# Fitting a helical minibinder to a bacterial transcriptional repressor

A histidine sat in a loop at the heart of this site on a bacterial transcriptional repressor, with leucines and acidic residues in the surrounding surface. The binder was a 94-residue helical miniprotein.

Target sequence: MTENIATSQLDPADLLRQAGLRVTAGRVAVIKHLQSNPHTNADNLLIHVRQEIGAMSRQAMYDALHALADAGVVRVAQLDQRSVLYEINHGDNHHHLVCRSCGQIEDVPCAIGHAPCLEPVIDHGFLVDEAEVIYRGTCASCLAAAK

Starting binder: GKKEEKEIIEKYLKQFEELKAAKYKEYQKQKAKIEKALKRVKKELGDSAEGKKRRAEIKKIRKRAKNRFNIFVMNLKLKMNQYAEKEIAEVRAQ

Predicted starting complex, target first:
């Protein structure tokens, strides 16, 4: 019982305040869902947020996601299937493993205590503000199924 | 006892400070590039409409970089506290 009282996640309101964003029920619900369900597309996210807070338009969902992404609270990834996926930005710049067979996605930390410093050798004049590494392969479940 | 628990707290505090310092160094490098880009746009375009627009875009990048660092530190604190609490609880159970 006592360990269930302590949170393992940041308070969504604290995240919003740290990012300079107004605390709203919609933004809190989006953050709460993504904290437990990373790599969620906007359609699935909308379904779950509506279950939590009632009505929310599709446009309001995208407006919330854009505000969260602009402020760096949420990260956008296009890992597979040409759909846009959302997750909480923990500031750790973690990477992704993607199974080519079933689409399973796993988070991979960089080296212990370090985000990979993936500065391009040649930046072509870009002001680089984010780097993403995607490892593609075959997950353990799909490997076992080939037996 | 109390000595073992203090050593655990000090271990995770040291680890927190080391990881925070490494991340801060990365952030400072990015911040320097951002500030350099802002100065270049100011010099080349001044207060023209295009200059204001380009600086606003770079300022969004600056805001995201600062927020990512602060959020990293917040998460790091939470995780180090959890590790310390778990290890102390294990010592107390023995």
């Amino acid at each position: 019982m006592t360990e269930n009282i302590a949170t393992s996640q940041l308070d969504p309101a604290d995240l919003l305040r740290q990012a300079g964003l107004r605390v709203t029920a919609g933004r809190v619900a989006v953050i709460k869902h993504l904290q437990s369900n990373p790599h969620t597309n906007a359609d699935n996210l909308l379904i779950h947020v509506r279950q939590e807070i009632g009505a929310m338009s599709r446009q309001a969902m995208y407006d919330a996601l854009h505000a969260l992404a602009d402020a760096g609270v949420v990260r956008v990834a296009q890992l597979d299937q040409r759909s846009v996926l959302y997750e909480i930005n923990h500031g750790d710049n973690h990477h992704h493993l993607v199974c080519r067979s079933c689409g399973q996605i796993e988070d991979v930390p960089c080296a212990i205590g370090h985000a990979p410093c993936l500065e391009p050798v040649i930046d072509h004049g870009f002001l680089v503000d984010e780097a993403e590494v995607i490892y593609r392969g075959t997950c353990a479940s799909c490997l076992a199924a080939a037996k | 006892g109390k000595k073992e628990e203090k050593e655990i707290i000090e271990k995770y505090l040291k680890q927190f400070e080391e990881l925070k310092a490494a991340k801060y160094k990365e952030y400072q490098k990015q911040k320097a590039k951002i500030e350099k880009a802002l100065k270049r746009v100011k010099k080349e375009l001044g207060d023209s409409a295009e200059g204001k627009k380009r600086r606003a875009e770079i300022k969004k990048i600056r805001k995201r970089a600062k927020n990512r660092f602060n959020i990293f530190v917040m998460n790091l604190k939470l995780k180090m506290n959890q590790y310390a609490e778990k290890e102390i609880a294990e010592v107390r159970a023995q």

That histidine was target H90. The binder's second helix ran past it, from target L127 to the target's N-terminal loop, with support from the first helix. All structures and binding outcomes here came from computation, and none was measured. Each design made swaps in the parent sequence, meaning the best binder so far, and was compared with it.

## 1. F72Y and N75F

With F72Y and N75F, the modelled interface improved. Binder N75 had rested only against target L10, whereas phenylalanine also reached L15, I88 and H90. Binder Y72 kept the contact with target G91 and added D92. An aromatic ring plausibly suited the largely hydrophobic patch at 75 better than a small amide, though this pair could not divide the credit. Both swaps entered the parent sequence.

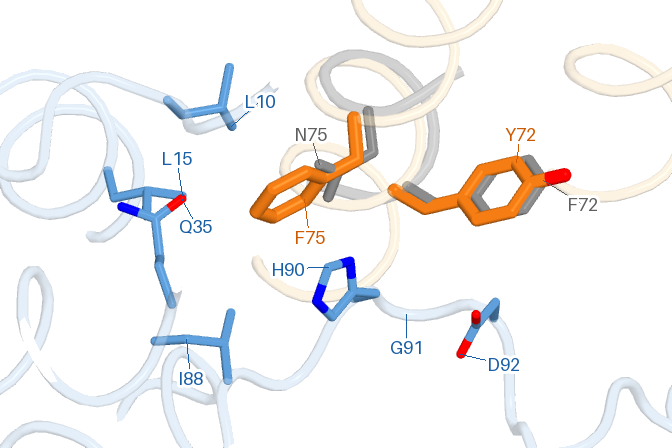
N75F and F72Y near target L10, L15, I88, H90, G91 and D92, with old side chains gray, new ones orange and target residues blue. Only one of the repeated predictions is pictured each time, with dashes for its possible hydrogen bonds; the discussion ignores those that don't recur across predictions.

## 2. Q30R and R68N

Q30R with R68N was predicted to bind more tightly. Binder Q30 had only grazed the target, but the longer arginine hydrogen-bonded to the backbone of target V128. Position 68 traded a salt bridge with target E130 and a backbone hydrogen bond at D129 for a hydrogen bond to N89. Binder I71 also regained a contact with target H90 that design 1 had lost. Both swaps were kept.

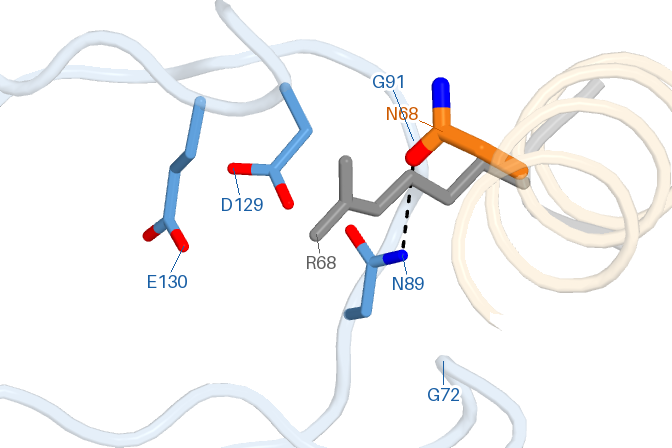
R68N beside target N89, D129 and E130.

## 3. K63T and N70H

The predicted effect of K63T and N70H was positive. The local contacts hardly explained it: binder 63 remained peripheral, and H70 lay against target Q18 as asparagine had. Elsewhere, binder R30 gained a salt bridge and backbone hydrogen bond with target D129, and binder K60 paired with target D70, so the benefit may have been indirect. This became the parent sequence.

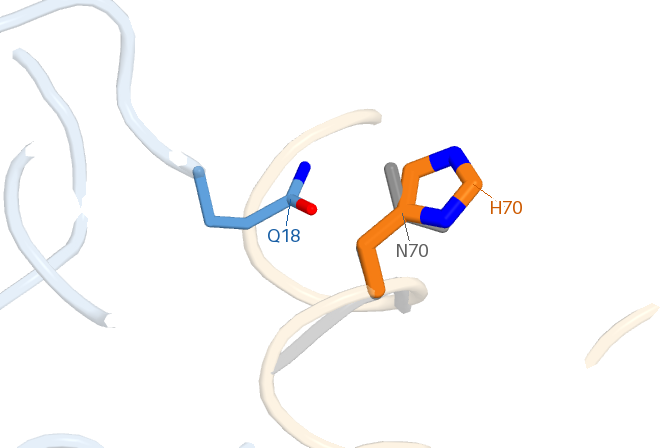
N70H next to target Q18.

## 4. N67L and Q82H

The design carrying N67L and Q82H scored far below the parent sequence. Binder L67 touched target Q18, A19 and G72, but a hydrocarbon side chain could not reproduce asparagine's hydrogen bond to the A71 backbone. Binder H82 lost glutamine's hydrogen bonds to target T7 and S8, and the binder's R30 and K60 salt bridges disappeared. Neither swap was kept.

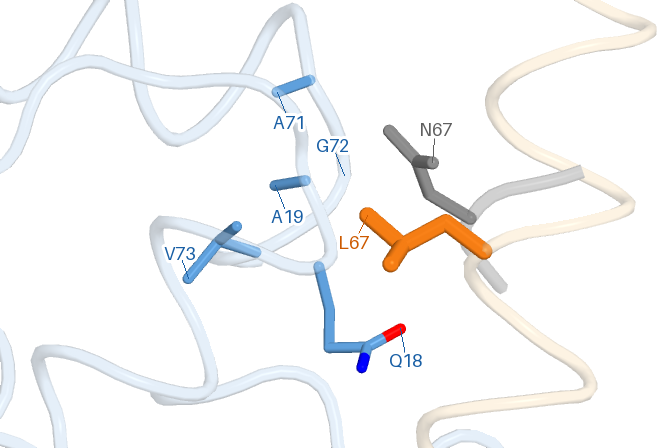
N67L among target Q18, A19, A71 and G72.

## 5. R64L and F75W

After R64L and F75W, the modelled interface deteriorated. Binder L64 still touched target D70 and A71, but lost G72 and the salt bridge to D129, which binder R30 lost too. Binder W75 reached target Q35 while giving up L15. Lost charge pairing or an oversized ring could each have contributed, and the parent sequence stood.

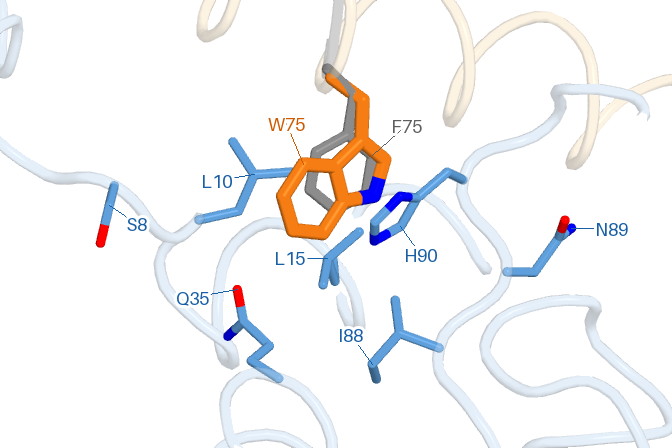
F75W with target L10, L15, Q35, I88 and H90.

## 6. K60H and M74W

K60H plus M74W was predicted to bind much more weakly. Histidine, usually uncharged, touched target D70 without lysine's salt bridge. Binder W74 retained target L10, D14 and L15 but lost Q18, as did binder H70, and binder R30 lost its bonds to target D129. A rigid indole may have fitted less well than flexible methionine. Both swaps were dropped.

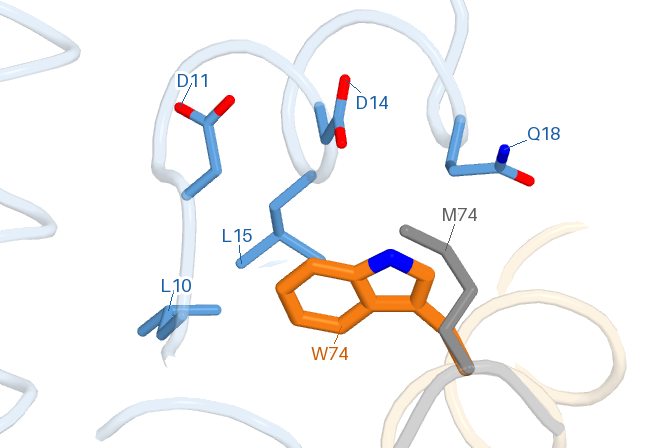
M74W near target L10, D14, L15 and Q18.

## 7. R30E and L78G

R30E and L78G had a negative predicted effect. Binder E30 no longer bonded to target D129, whose charge it now shared. Glycine at 78 removed the side chain that had covered target S8, Q9 and L10, and binder Q82 lost its hydrogen bonds nearby. Glycine also tends to destabilize helices. The parent sequence was retained.

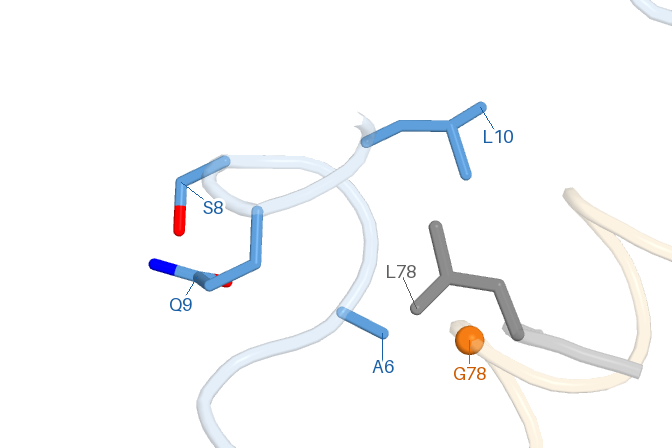
L78G opposite target S8, Q9 and L10.

## 8. Y72F and Q82N

Y72F with Q82N scored about level with the parent sequence. Binder F72 touched target G91 and D92 just as tyrosine had, while the shorter N82 lost the hydrogen bonds to target T7 and S8. Unless the effects cancelled, neither those bonds nor the tyrosine hydroxyl mattered much. That pointed toward N75F in design 1 and N67L in design 4 as the likelier causes. Neither swap was adopted.

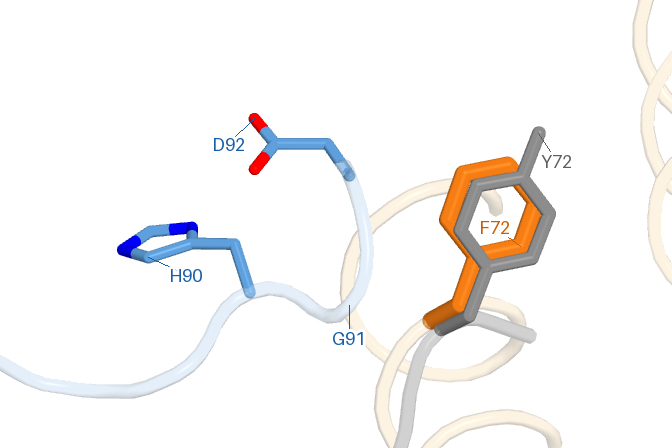
Y72F beside target G91 and D92.

## 9. I34T and F75V

The combination of I34T and F75V was predicted to bind more weakly. Binder T34 still met target L127. Valine at 75 kept target L10 and H90 but fell short of L15 and I88, and binder M74 also lost L15. Valine was probably too small for this patch, and the pair was discarded.

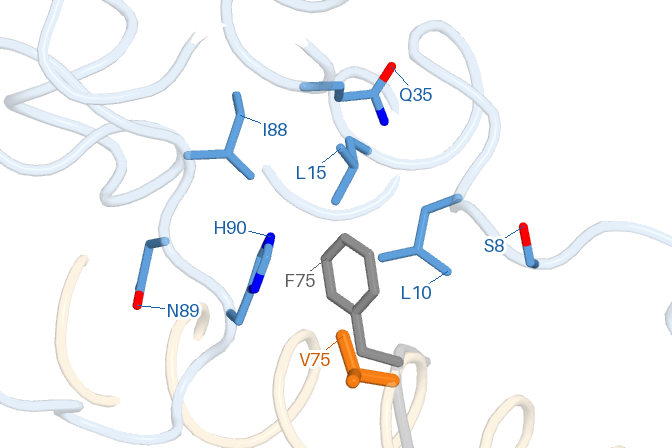
F75V facing target L10, L15, I88 and H90.

## 10. M74Q and F75H

The modelled interface deteriorated with M74Q and F75H. Binder Q74 held on to target L10 alone, and binder H75 only to L10 and H90. Binder I71 also slipped off target L15 and V73. These more polar side chains apparently covered the hydrophobic surface poorly, even with a ring at 75. The parent sequence stayed.

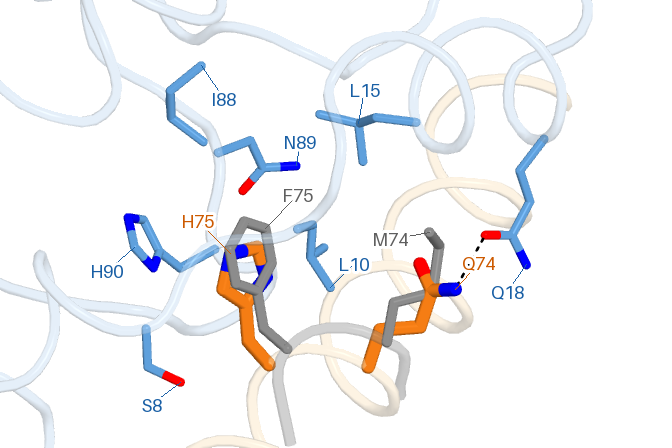
F75H and M74Q near target L10, L15, Q18, I88 and H90.

## 11. I61N and L78S

I61N with L78S scored below the parent sequence. Binder I61 had nestled against target L127 and D129, and binder L78 against S8 through L10; their polar replacements only skimmed those surfaces. The binder's R30 and K60 salt bridges also went, suggesting that nonpolar contacts helped position the charged ones. Neither swap was carried forward.

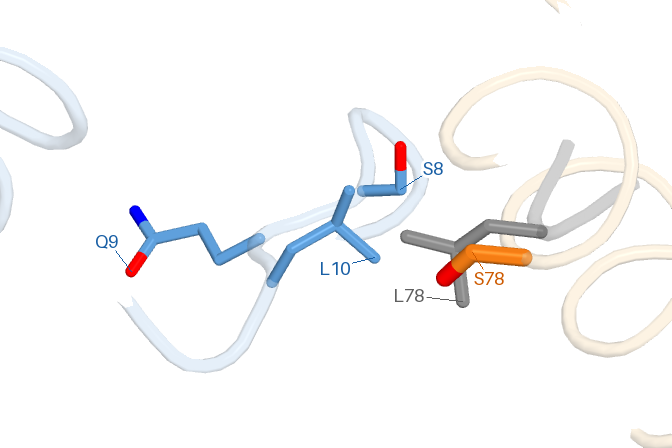
L78S alongside target S8, Q9 and L10.

## 12. N67L and H70L

For N67L and H70L, the predicted effect was strongly negative. Binder 67 again lost its hydrogen bond to the target A71 backbone, and binder L70 made only glancing contact with target Q18. Both designs containing N67L fell far behind, which implicated that hydrogen bond without isolating it. The pair was set aside.

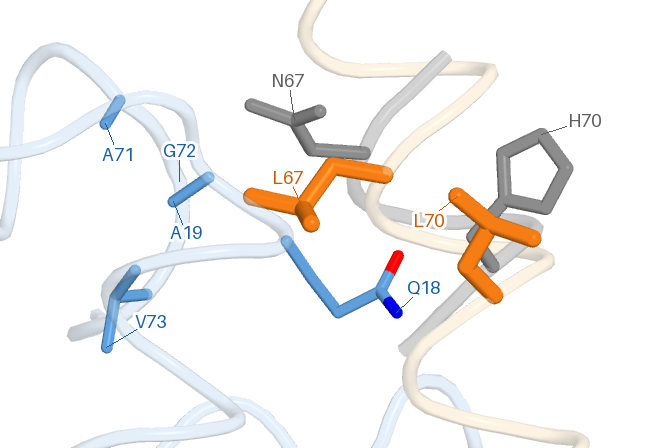
N67L and H70L with target Q18, A19 and A71.

## 13. F75A and L78Q

With F75A and L78Q, the binder was predicted to bind far more weakly. Alanine lost target L15 and I88 and scarcely reached L10 or H90. Binder Q78 stayed against target Q9 and L10 and added hydrogen bonds to Q9, but these apparently could not make up for the missing ring. The parent sequence was unchanged.

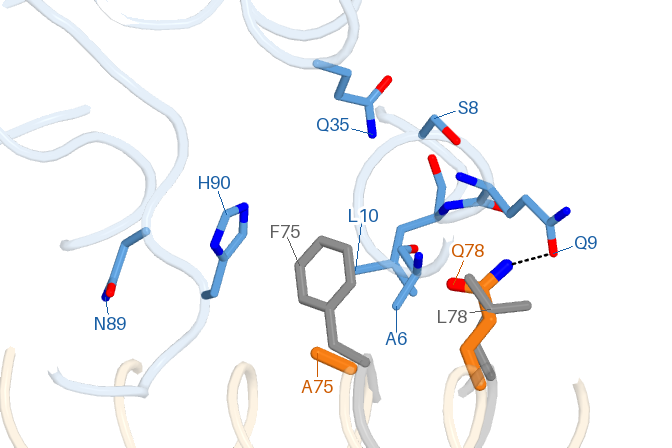
F75A and L78Q near target Q9, L10 and H90.

## 14. H70N and F75R

H70N and F75R scored below the parent sequence. Binder N70 only brushed target Q18. Binder R75 touched target L10 and hydrogen-bonded to H90, yet missed L15 and I88. A polar bond seemed a poor substitute for nonpolar coverage, although undoing N70H may also have cost something. Both swaps were left out.

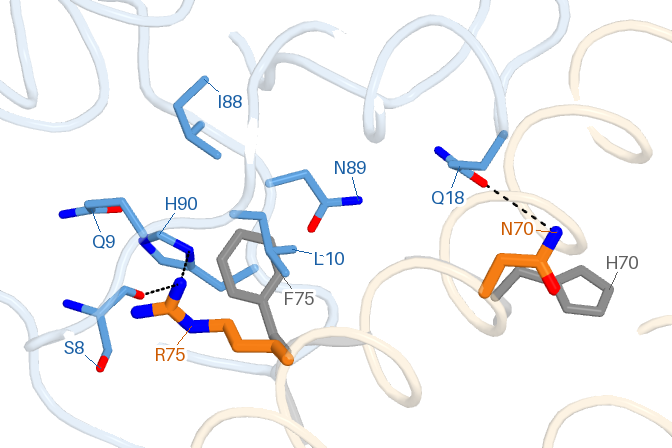
F75R and H70N with target L10, Q18, I88 and H90.

## 15. I58D and F75D

The modelled interface deteriorated sharply with I58D and F75D. No reliable binding arrangement emerged, so new contacts could not be assigned. Binder I58 had touched target L127, and binder F75 the patch around target L10; burying carboxylates at either would likely be costly. Neither swap was kept.

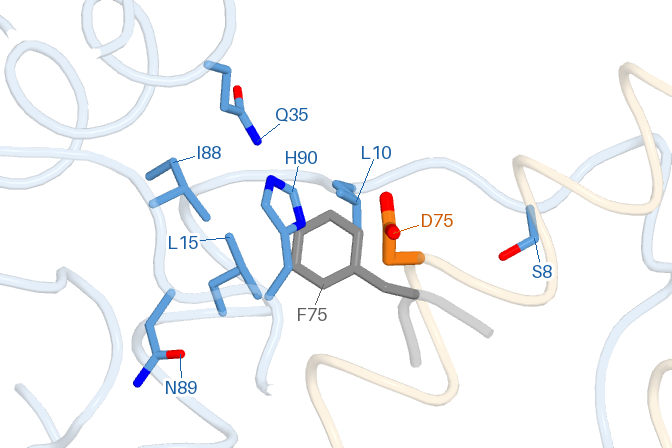
F75D with target L10, L15, I88 and H90.

## What the predictions favored

Design 3 was the best overall, carrying Q30R, K63T, R68N, N70H, F72Y and N75F. It scored far above the start, with a confidently modelled interface.

Final binder: GKKEEKEIIEKYLKQFEELKAAKYKEYQKRKAKIEKALKRVKKELGDSAEGKKRRAEIKKIRTRAKNNFHIYVMFLKLKMNQYAEKEIAEVRAQ

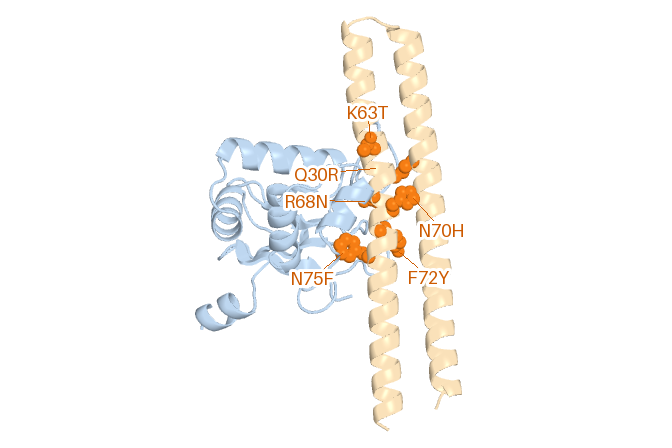
The final complex, with the target pale blue, the binder pale orange and side chains that differ from the start as orange spheres.

The predictions favored a hydrophobic center on the binder's second helix: phenylalanine at 75 against target L10, L15, I88 and H90, flanked by I71, M74 and L78. Binder I34, I58 and I61 supplied further nonpolar cover at target L127.

Around these, they favored positive binder side chains, R30 and R64 for target D129 and K60 for target D70. Asparagines at binder 67 and 68 hydrogen-bonded to the target A71 backbone and N89, and binder H70 met target Q18. Either tyrosine or phenylalanine appeared acceptable at binder 72, and 82 tolerated asparagine.

Since swaps came in pairs, individual effects remained inferences. The predictions argued against leucine at binder 67, tryptophan at 74 or 75, small, polar or charged replacements in the hydrophobic patches, and removing the positive charges that faced the target's aspartates.